Substitutions in a minibinder against bacterial RuvA

A proline in a loop of the target lay at the heart of this site, with leucine and tyrosine side chains from the binder gathered around it. The target was RuvA, a subunit of the bacterial Holliday junction branch migration complex, and the starting design was an 81-residue minibinder. Every structure and binding effect described here was computed rather than measured.

Target sequence: MIEFIEGVLTAKSPSDAVVQVGGMGIRGAISLTTYDDLPATGQTIRLWTHLQLRDEELSLFAFSTQEERWLFQQLISVNGVGPKLAMVALSAAKPDVIRRAVAEGDSDRLKSIPRIGSKIAERIVLELKKKFSTSIPDFGAKVTTAGGDSAEAISALCALGFTRVEAEKAVDGAVKRGGKGVEELLRLALRAG

Starting design: QFVDLKNFDEDEPKRLQEEFEARLQRVLNGEDDDDDDDDDPEERRRRRRGSEGSPFYNEYVRRSQPAFRRWIAELQAQAAQ

This is the structural model for those sequences.
């Protein structure tokens, strides 16, 4: 598996990106979520990748974040969800939104994704809900900036036994109520939940 | 390289727009072959009807069309150099 590609972004479209790596131009299929994150061509970027072999055809999928790639890999593990459908899902909503819908068992919300019907939405929930509710990989280094206060508060709640989804909801609520800094975010999140 | 800028004429933006709209409709209708879909046409039709006008369906359409239009505009600017 190629973990990532890193180099100059030489071309982009809403469906593909080309990264120059030494003497090679490497083309990856992308979602609209990744497309929106891409800088102007000519800049150096890193894209996280998934190499797919299907029917003797190699396809490279590329993602701006490890979270998006992880979610893609989880989605395609479900029977009835192929790579193109997973890319449609990641284009219809950001990874965080999809992950929460799955963790909450909200199959009605998943059905709103183009080409996802009742059968596929229920299968996604059946197979992924527990994983998304209880154990989600940490995709980042620790971040201590203002945005990092929310991430640190979420991590602390998870260490106290909250699921990732519960912790995210609680911290989101604390931020909306004006909480600032990790300690206040935790105080507010624990009172609400 | 998705588009050949050396041969980018005045009609290329319209052709790209038409191609993208056709692709968009194939995705929305479930006519893409690489998924593990059932071969049941009634279920496919039900999925399409059930999702139209919903938040994620609307968001997918809302995001894809402007992104494509912006991309075409960027190609036009590059070709004019």
């Amino acid at each position: 598996m190629i973990e990532f590609i890193e180099g100059v972004l030489t071309a982009k479209s809403p469906s593909d990106a080309v990264v120059q790596v030494g003497g090679m131009g490497i083309r990856g299929a992308i979602s609209l979520t990744t497309y929106d994150d891409l800088p102007a061509t000519g800049q150096t970027i890193r894209l996280w990748t998934h190499l797919q072999l299907r029917d003797e055809e190699l396809s490279l999928f590329a993602f701006s974040t490890q979270e998006e790639r992880w979610l893609f890999q989880q989605l395609i593990s479900v029977n009835g969800v192929g790579p193109k459908l997973a890319m449609v899902a990641l284009s219809a909503a950001k990874p965080d939104v999809i992950r929460r819908a799955v963790a909450e068992g909200d199959s009605d919300r998943l059905k709103s994704i183009p080409r996802i019907g009742s059968k596929i939405a229920e299968r996604i929930v059946l197979e992924l809900k527990k994983k998304f509710s209880t154990s989600i990989p940490d995709f980042g280094a620790k971040v201590t900036t203002a945005g990092g206060d929310s991430a640190e508060a979420i991590s602390a709640l998870c260490a106290l036994g909250f699921t990732r989804v519960e912790a995210e909801k609680a911290v989101d609520g604390a931020v909306k109520r004006g909480g600032k800094g990790v300690e206040e975010l935790l105080r507010l999140a624990l009172r609400a939940g | 390289q998705f588009v050949d800028l050396k041969n980018f004429d005045e009609d290329e933006p319209k052709r790209l727009q038409e191609e993208f709209e056709a692709r968009l409709q194939r995705v929305l209708n479930g006519e893409d072959d690489d998924d593990d879909d059932d071969d049941d046409p009634e279920e496919r039709r039900r999925r399409r009807r059930g999702s139209e006008g919903s938040p994620f369906y609307n968001e997918y359409v809302r995001r894809s069309q402007p992104a494509f239009r912006r991309w075409i505009a960027e190609l036009q600017a590059q070709a004019a150099q």

The binder's third helix supplied most of the interface. Its F56 and Y60 covered a largely nonpolar patch that included that proline, target P114, while its R63 reached target D36 and its W71 lay against target P14. An acidic binder loop faced target R54, K84 and K119. Each candidate was made from the best design so far and compared with it.

1. The first candidate changed R to E at position 47 and W to L at position 71, and computed binding went down. Binder R47 had hydrogen-bonded to the backbone of target R115, and binder W71 to that of target K12. Neither replacement side chain could donate such a bond, a plausible cost, although the candidate could not be placed reliably enough to check.

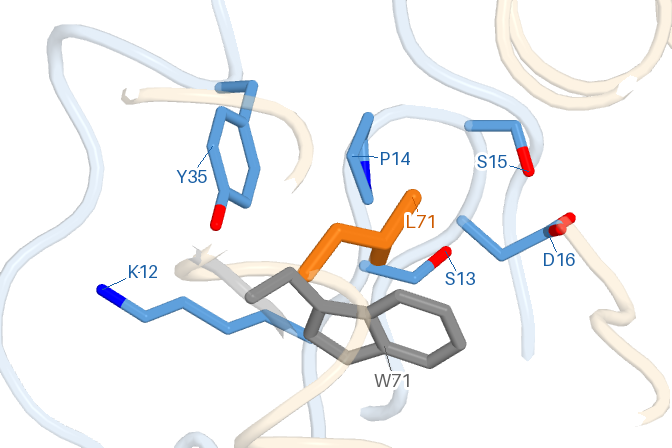
W to L at position 71, overlaid on the earlier pose, with the old side chain gray, the new one orange and target residues including K12, S13 and P14 blue. Each close-up shows one of several predicted models, with close polar atoms joined by dashes; only those that persist from model to model count as bonds in the text.

2. Substituting S to D at position 54, Y to A at 57, Y to R at 60 and W to F at 71 gave a poorer predicted binder. Its position on the target was uncertain. Binder Y60 had rested on target V88, A92 and P114, where a charged arginine seemed ill suited, but any of the four substitutions could have contributed.

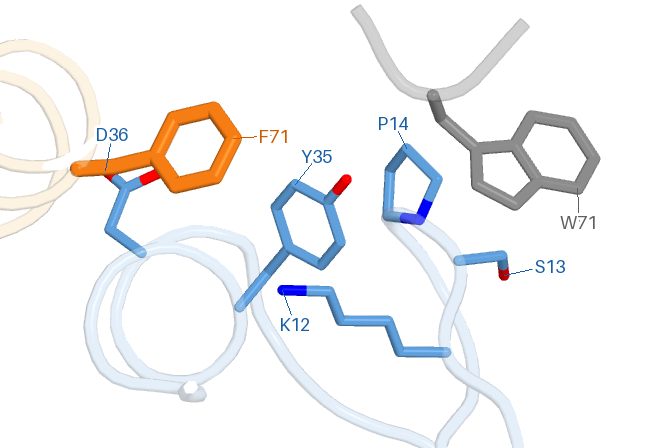
W to F at position 71, overlaid on the earlier pose, near target K12, S13 and P14.

3. With D to V at position 35, E to Y at 43, F to D at 68 and E to L at 74, the modelled interaction got weaker. The three acidic residues had only grazed the target, whereas binder F68 had leaned on target P14. A carboxylate beside that nonpolar ring may have been unfavorable, though no dependable structure emerged. The starting design stayed in place.

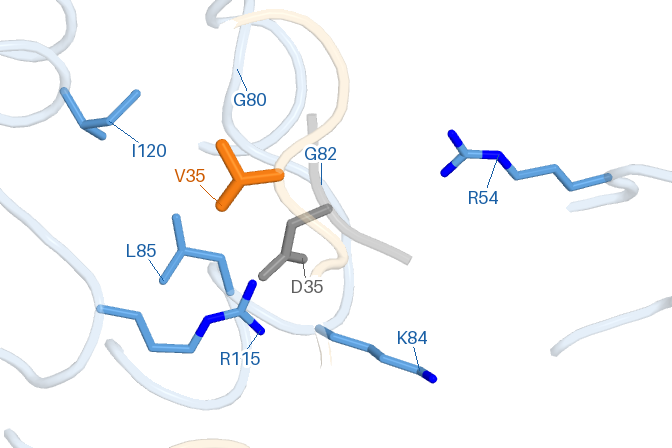
D to V at position 35, with target R54, G82 and K84.

4. The predicted effect of S to G at position 54 with E to D at 74 was positive. Binder G54 gave up the serine's hydrogen bond to the backbone of target S112, and binder D74 made no lasting contact. Nearby, however, binder F56 gained target A101 and L110, and binder E59 met target A92. A more flexible loop may have let the third helix settle closer. Both substitutions were carried forward.

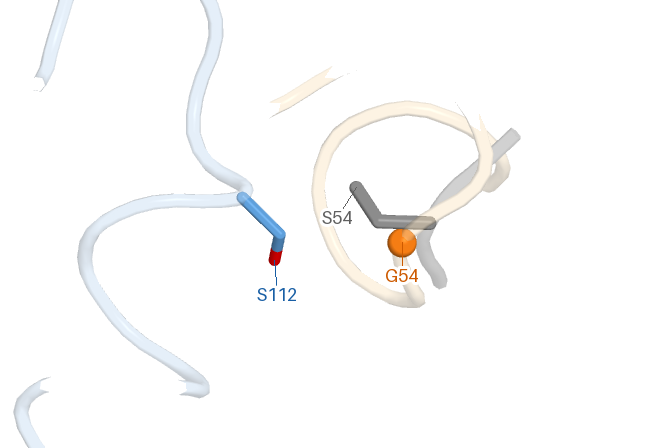
S to G at position 54, beside target S112.

5. When E to N at position 43 was paired with R to G at 63, computed binding went down sharply. Binder E43 had been peripheral, but binder R63 had formed a salt bridge with target D36 and hydrogen bonds to target T33 and the backbones of L32 and S91. Glycine offered none of this and tends to destabilize helices, making it the likelier cause, although the new complex was too uncertain to read.

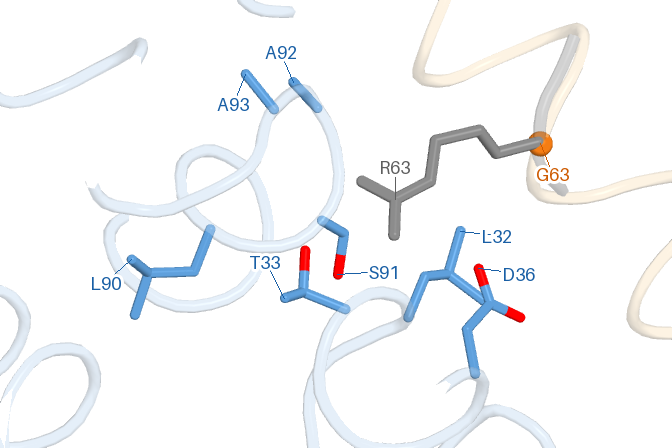
R to G at position 63, with target L32, T33, D36 and S91.

6. Changing F to W at position 56 and E to N at 59 weakened the modelled interaction. The larger ring kept the phenylalanine's neighbors and added target I98, while binder N59 traded packing against target A92 for a hydrogen bond to its backbone. Binder R47 slipped off target I116, but the contacts offered no clear explanation for the decline.

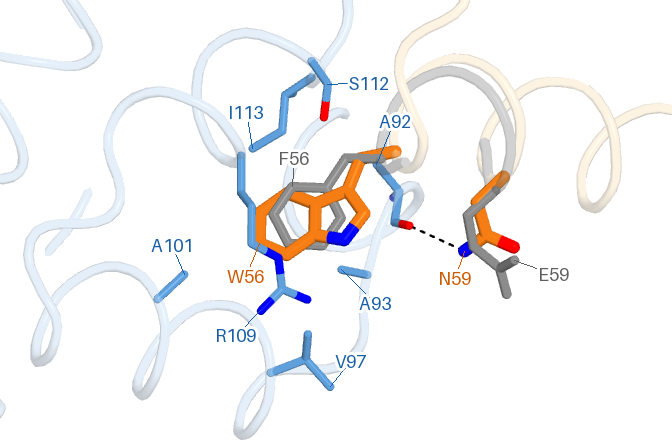
F to W at position 56 and E to N at 59, with target A92, A93, V97 and I113.

7. R to Q at position 47 with Q to Y at 65 produced a better predicted binder. Binder Q47 still touched target G117 but lost the arginine's hold on target R115 and I116, and position 65 stayed clear of the target. Binder D33 now lay against target R115. Removing a positive charge near that arginine may have helped, though the substitutions were not tested separately. This became the best design so far.

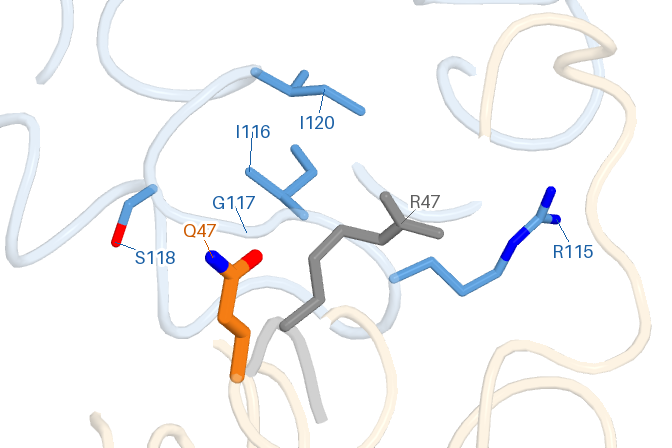
R to Q at position 47, near target R115, I116 and G117.

8. D to G at position 36 and Y to F at 57 left computed binding about the same. Binder F57 preserved the main-chain hydrogen bond with target S112, which needed no tyrosine hydroxyl, and binder G36 only brushed target R54. The salt bridge to that arginine passed from binder D34 to D35, while binder D33 let go of target R115. Neither substitution was kept.

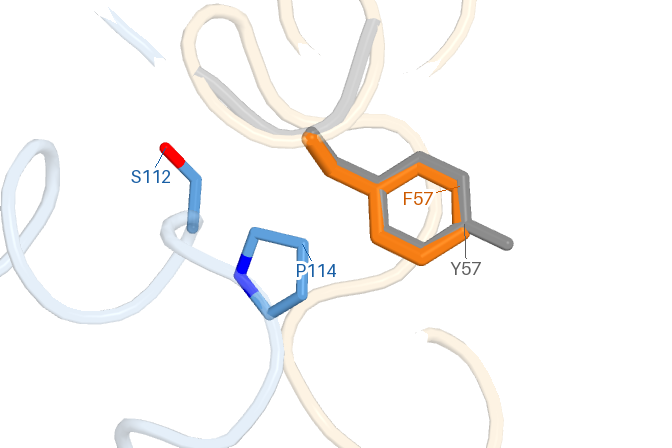
Y to F at position 57, beside target S112 and P114.

9. The predicted effect of D to G at position 33 and S to A at 51 was neutral, and the pair was set aside. Binder A51 sat against target S112 as the serine had. Binder G33 lost the aspartate's salt bridge to target R115, suggesting that this ion pair was worth little.

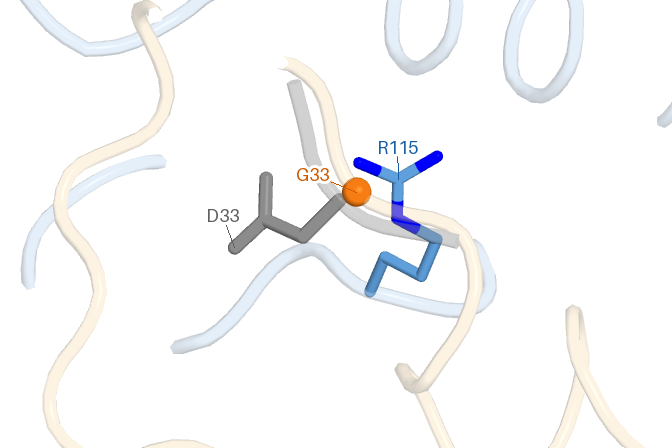
D to G at position 33, near target R115.

10. A candidate with R to W at position 48 and W to M at 71 was a much poorer predicted binder. Unlike the arginine, binder W48 engaged the target loop from I113 to I116, but neighboring contacts disappeared, including that of binder Q47 with target G117. Binder M71 still covered target S13 and P14 but lacked the indole NH that had bonded to the target's K12 backbone. Either change could have accounted for the drop.

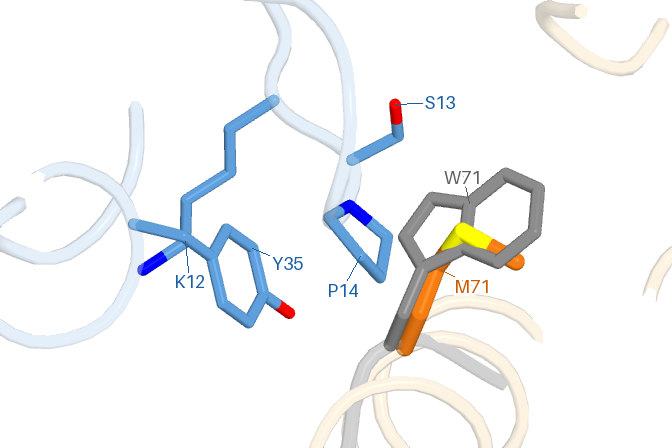
W to M at position 71, with target K12, S13, P14 and Y35.

11. Combining F to Q at position 2, V to Y at 27, R to L at 48 and G to Y at 54 made the modelled interaction far weaker. Binder F2 had covered target A11, V18 and R27, a patch the glutamine abandoned. Binder Y27 reached beyond target V88 to K84 and R115, binder Y54 pressed on target S112, and binder L48 stayed out of contact. Lost nonpolar burial and crowding by the tyrosines were both possible causes.

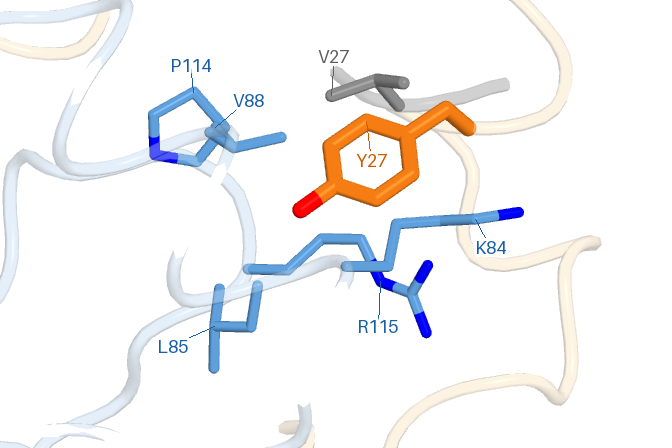
V to Y at binder position 27, with target K84, V88 and R115.

12. After V to D at position 27 and F to L at 56, computed binding hardly moved. Binder D27 still touched target V88. Binder L56 retained target A93, R109, S112 and I113 but no longer reached V97, I98, A101 or L110. New packing by binder P55, Y57 and Y60 may have compensated. The candidate was not taken further.

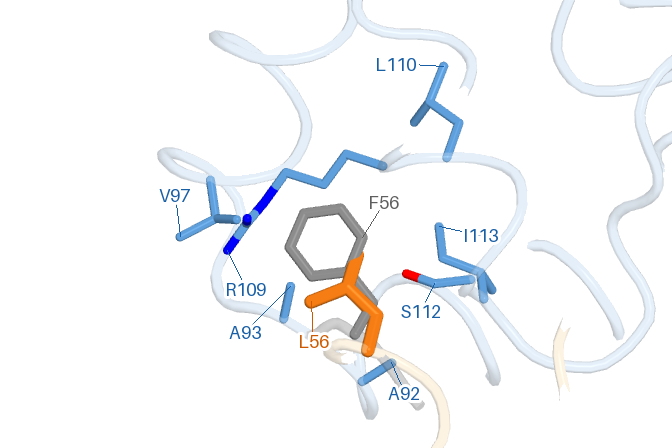
F to L at position 56, among target A93, V97, R109 and I113.

13. D to S at position 40 with S to A at 51 gave an equivalent predicted binder, which was not retained. Position 40 remained off the interface, and alanine again matched serine against target S112. Target R115 exchanged binder D33 for D32 as its partner, as though neighboring aspartates could stand in for one another.

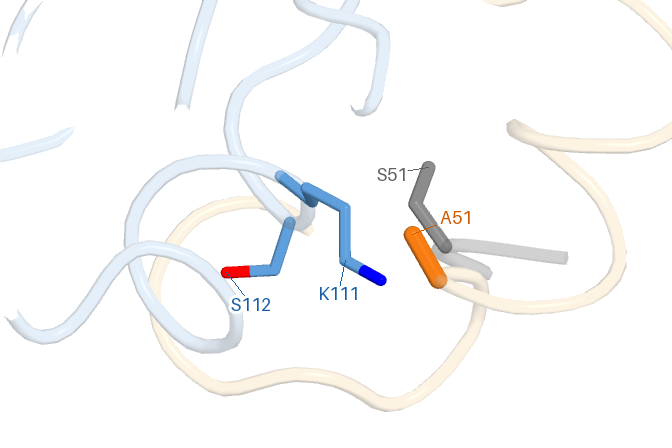
S to A at position 51, near target K111 and S112.

14. The predicted effect of D to R at position 34, E to L at 59, Y to F at 60 and R to I at 63 was strongly negative. No trustworthy arrangement of the complex was found. Binder E59 and Y60 had both touched target A92, but the other substitutions looked more disruptive: one put a positive charge where an aspartate had faced target R54 and K84, and the other removed the polar network around target D36.

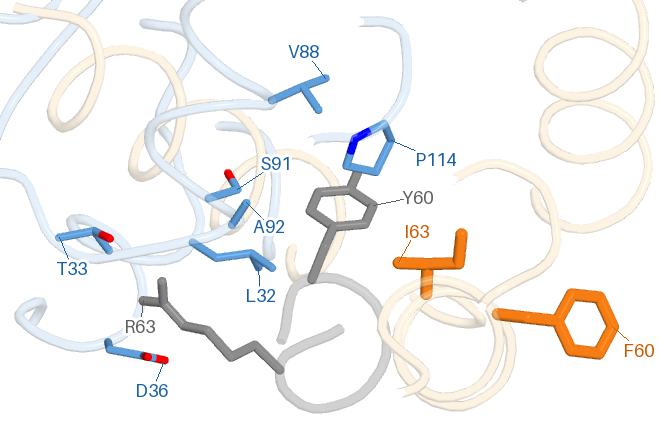
R to I at position 63 and Y to F at 60, overlaid on the earlier pose, with target T33, D36, V88 and S91.

15. Computed binding went down with D to E at position 33, R to F at 48, P to V at 55 and Y to V at 57. None of the new residues held a steady contact, so position 33 lost target R115 and position 57 its main-chain bond to target S112. Binder F56 also withdrew from target A93 and V97. The beta-branched valines flanking it may have distorted the start of the helix.

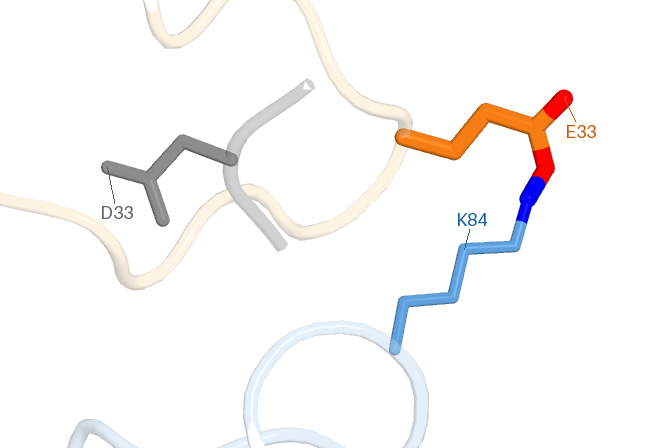
D to E at position 33, near target K84, with the old binder overlaid on the new pose.

16. D to S at position 34 and D to Q at 35 left the modelled interaction essentially unchanged. Binder S34 lost the salt bridge to target R54 and the contact with target K84, while position 35 remained unengaged. Individual charges in this loop again seemed dispensable, and the best design so far stood.

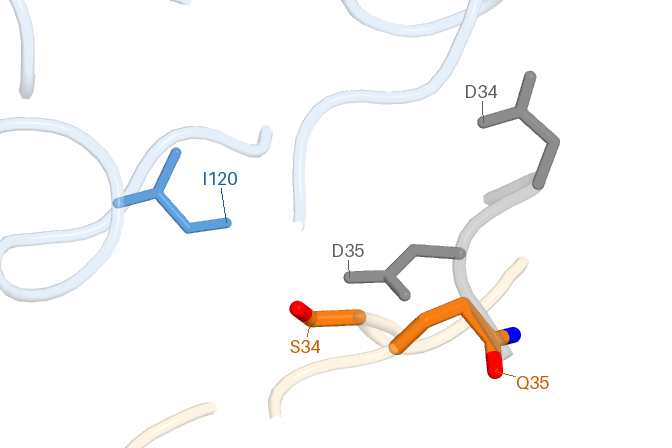
D to S at position 34 and D to Q at 35, near target I120, with the old binder overlaid on the new pose.

17. With D to G at position 36, G to E at 50, S to A at 51 and Y to F at 57, the modelled interaction got stronger. Binder A51 and F57 kept their predecessors' contacts with target S112, positions 36 and 50 made none, and binder P55 settled against target R109. Only E50 had not already appeared in a neutral candidate, but it was never tried alone. Glutamate and alanine favor helices more than glycine and serine do, so a steadier second helix was one possible explanation. All four substitutions were kept.

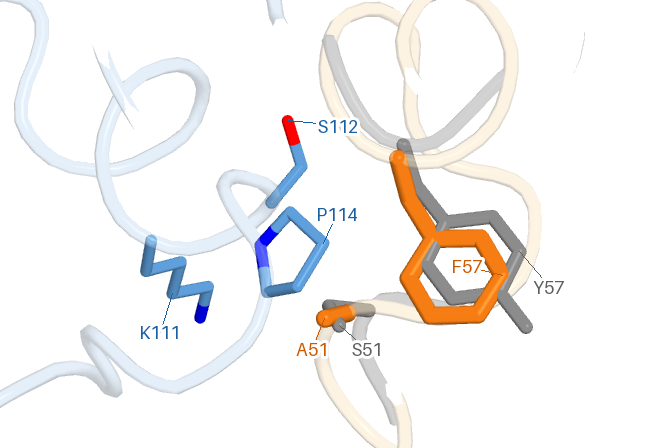
Y to F at position 57 and S to A at 51, with target K111, S112 and P114.

18. R to N at position 69 and A to K at 79 had no appreciable predicted effect and were not adopted. Neither position engaged the target before or after, and the only gain was a hydrogen bond from binder R63 to the backbone of target L32.

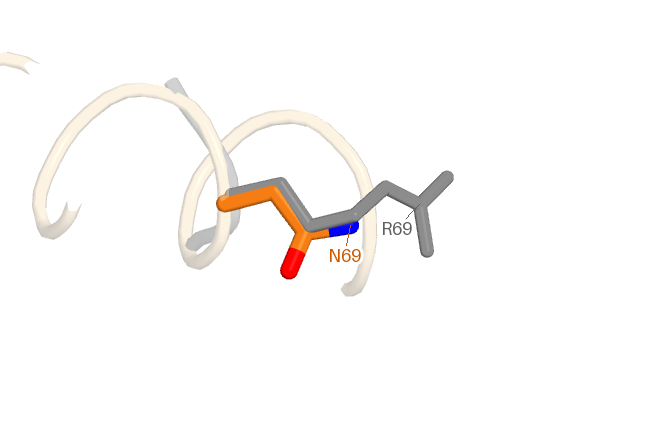
R to N at position 69, with no target residue near enough to be drawn.

Candidate 17 was the best design overall, combining its own substitutions with those of candidates 4 and 7. It was a far better predicted binder than the starting design, although confidence in its modelled interface was only moderate.

Final design: QFVDLKNFDEDEPKRLQEEFEARLQRVLNGEDDDDGDDDDPEERRRQRREAEGGPFFNEYVRRSYPAFRRWIADLQAQAAQ

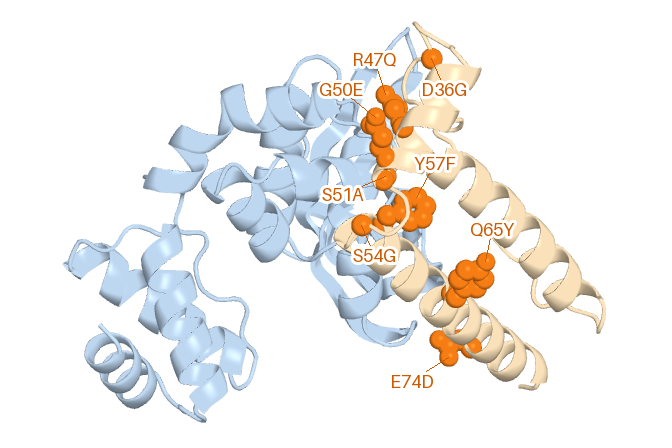
The whole final complex, with the target pale blue, the binder pale orange and the side chains that differ from the start as orange spheres.

The predictions favored a binder anchored by its third helix. Position 56 suited a hydrophobic side chain against target A93, V97 and I113: phenylalanine was retained, leucine appeared tolerable, and the candidate with tryptophan fared worse. The best designs also kept an aromatic ring at 57, tyrosine at 60 over target V88 and P114, arginine at 63 for target T33, D36 and S91, and tryptophan at 71 to cover target P14 while bonding to the backbone of target K12. Every candidate that replaced binder Y60, R63 or W71 was a poorer predicted binder, as was the one that replaced F2, though other substitutions always came along.

Around these anchors, the predictions favored small residues at binder positions 51 and 54 beside target S112, neutral glutamine at 47, and possibly a helix-forming residue at 50. An acidic loop complemented target R54, K84 and R115, yet it could spare individual aspartates. The changes to avoid, judging from these combined substitutions, were bulk at 54, valines around 56, and the loss of side-chain hydrogen-bond donors at 63 and 71. Extra contacts from a larger side chain were not in themselves a sign of stronger predicted binding.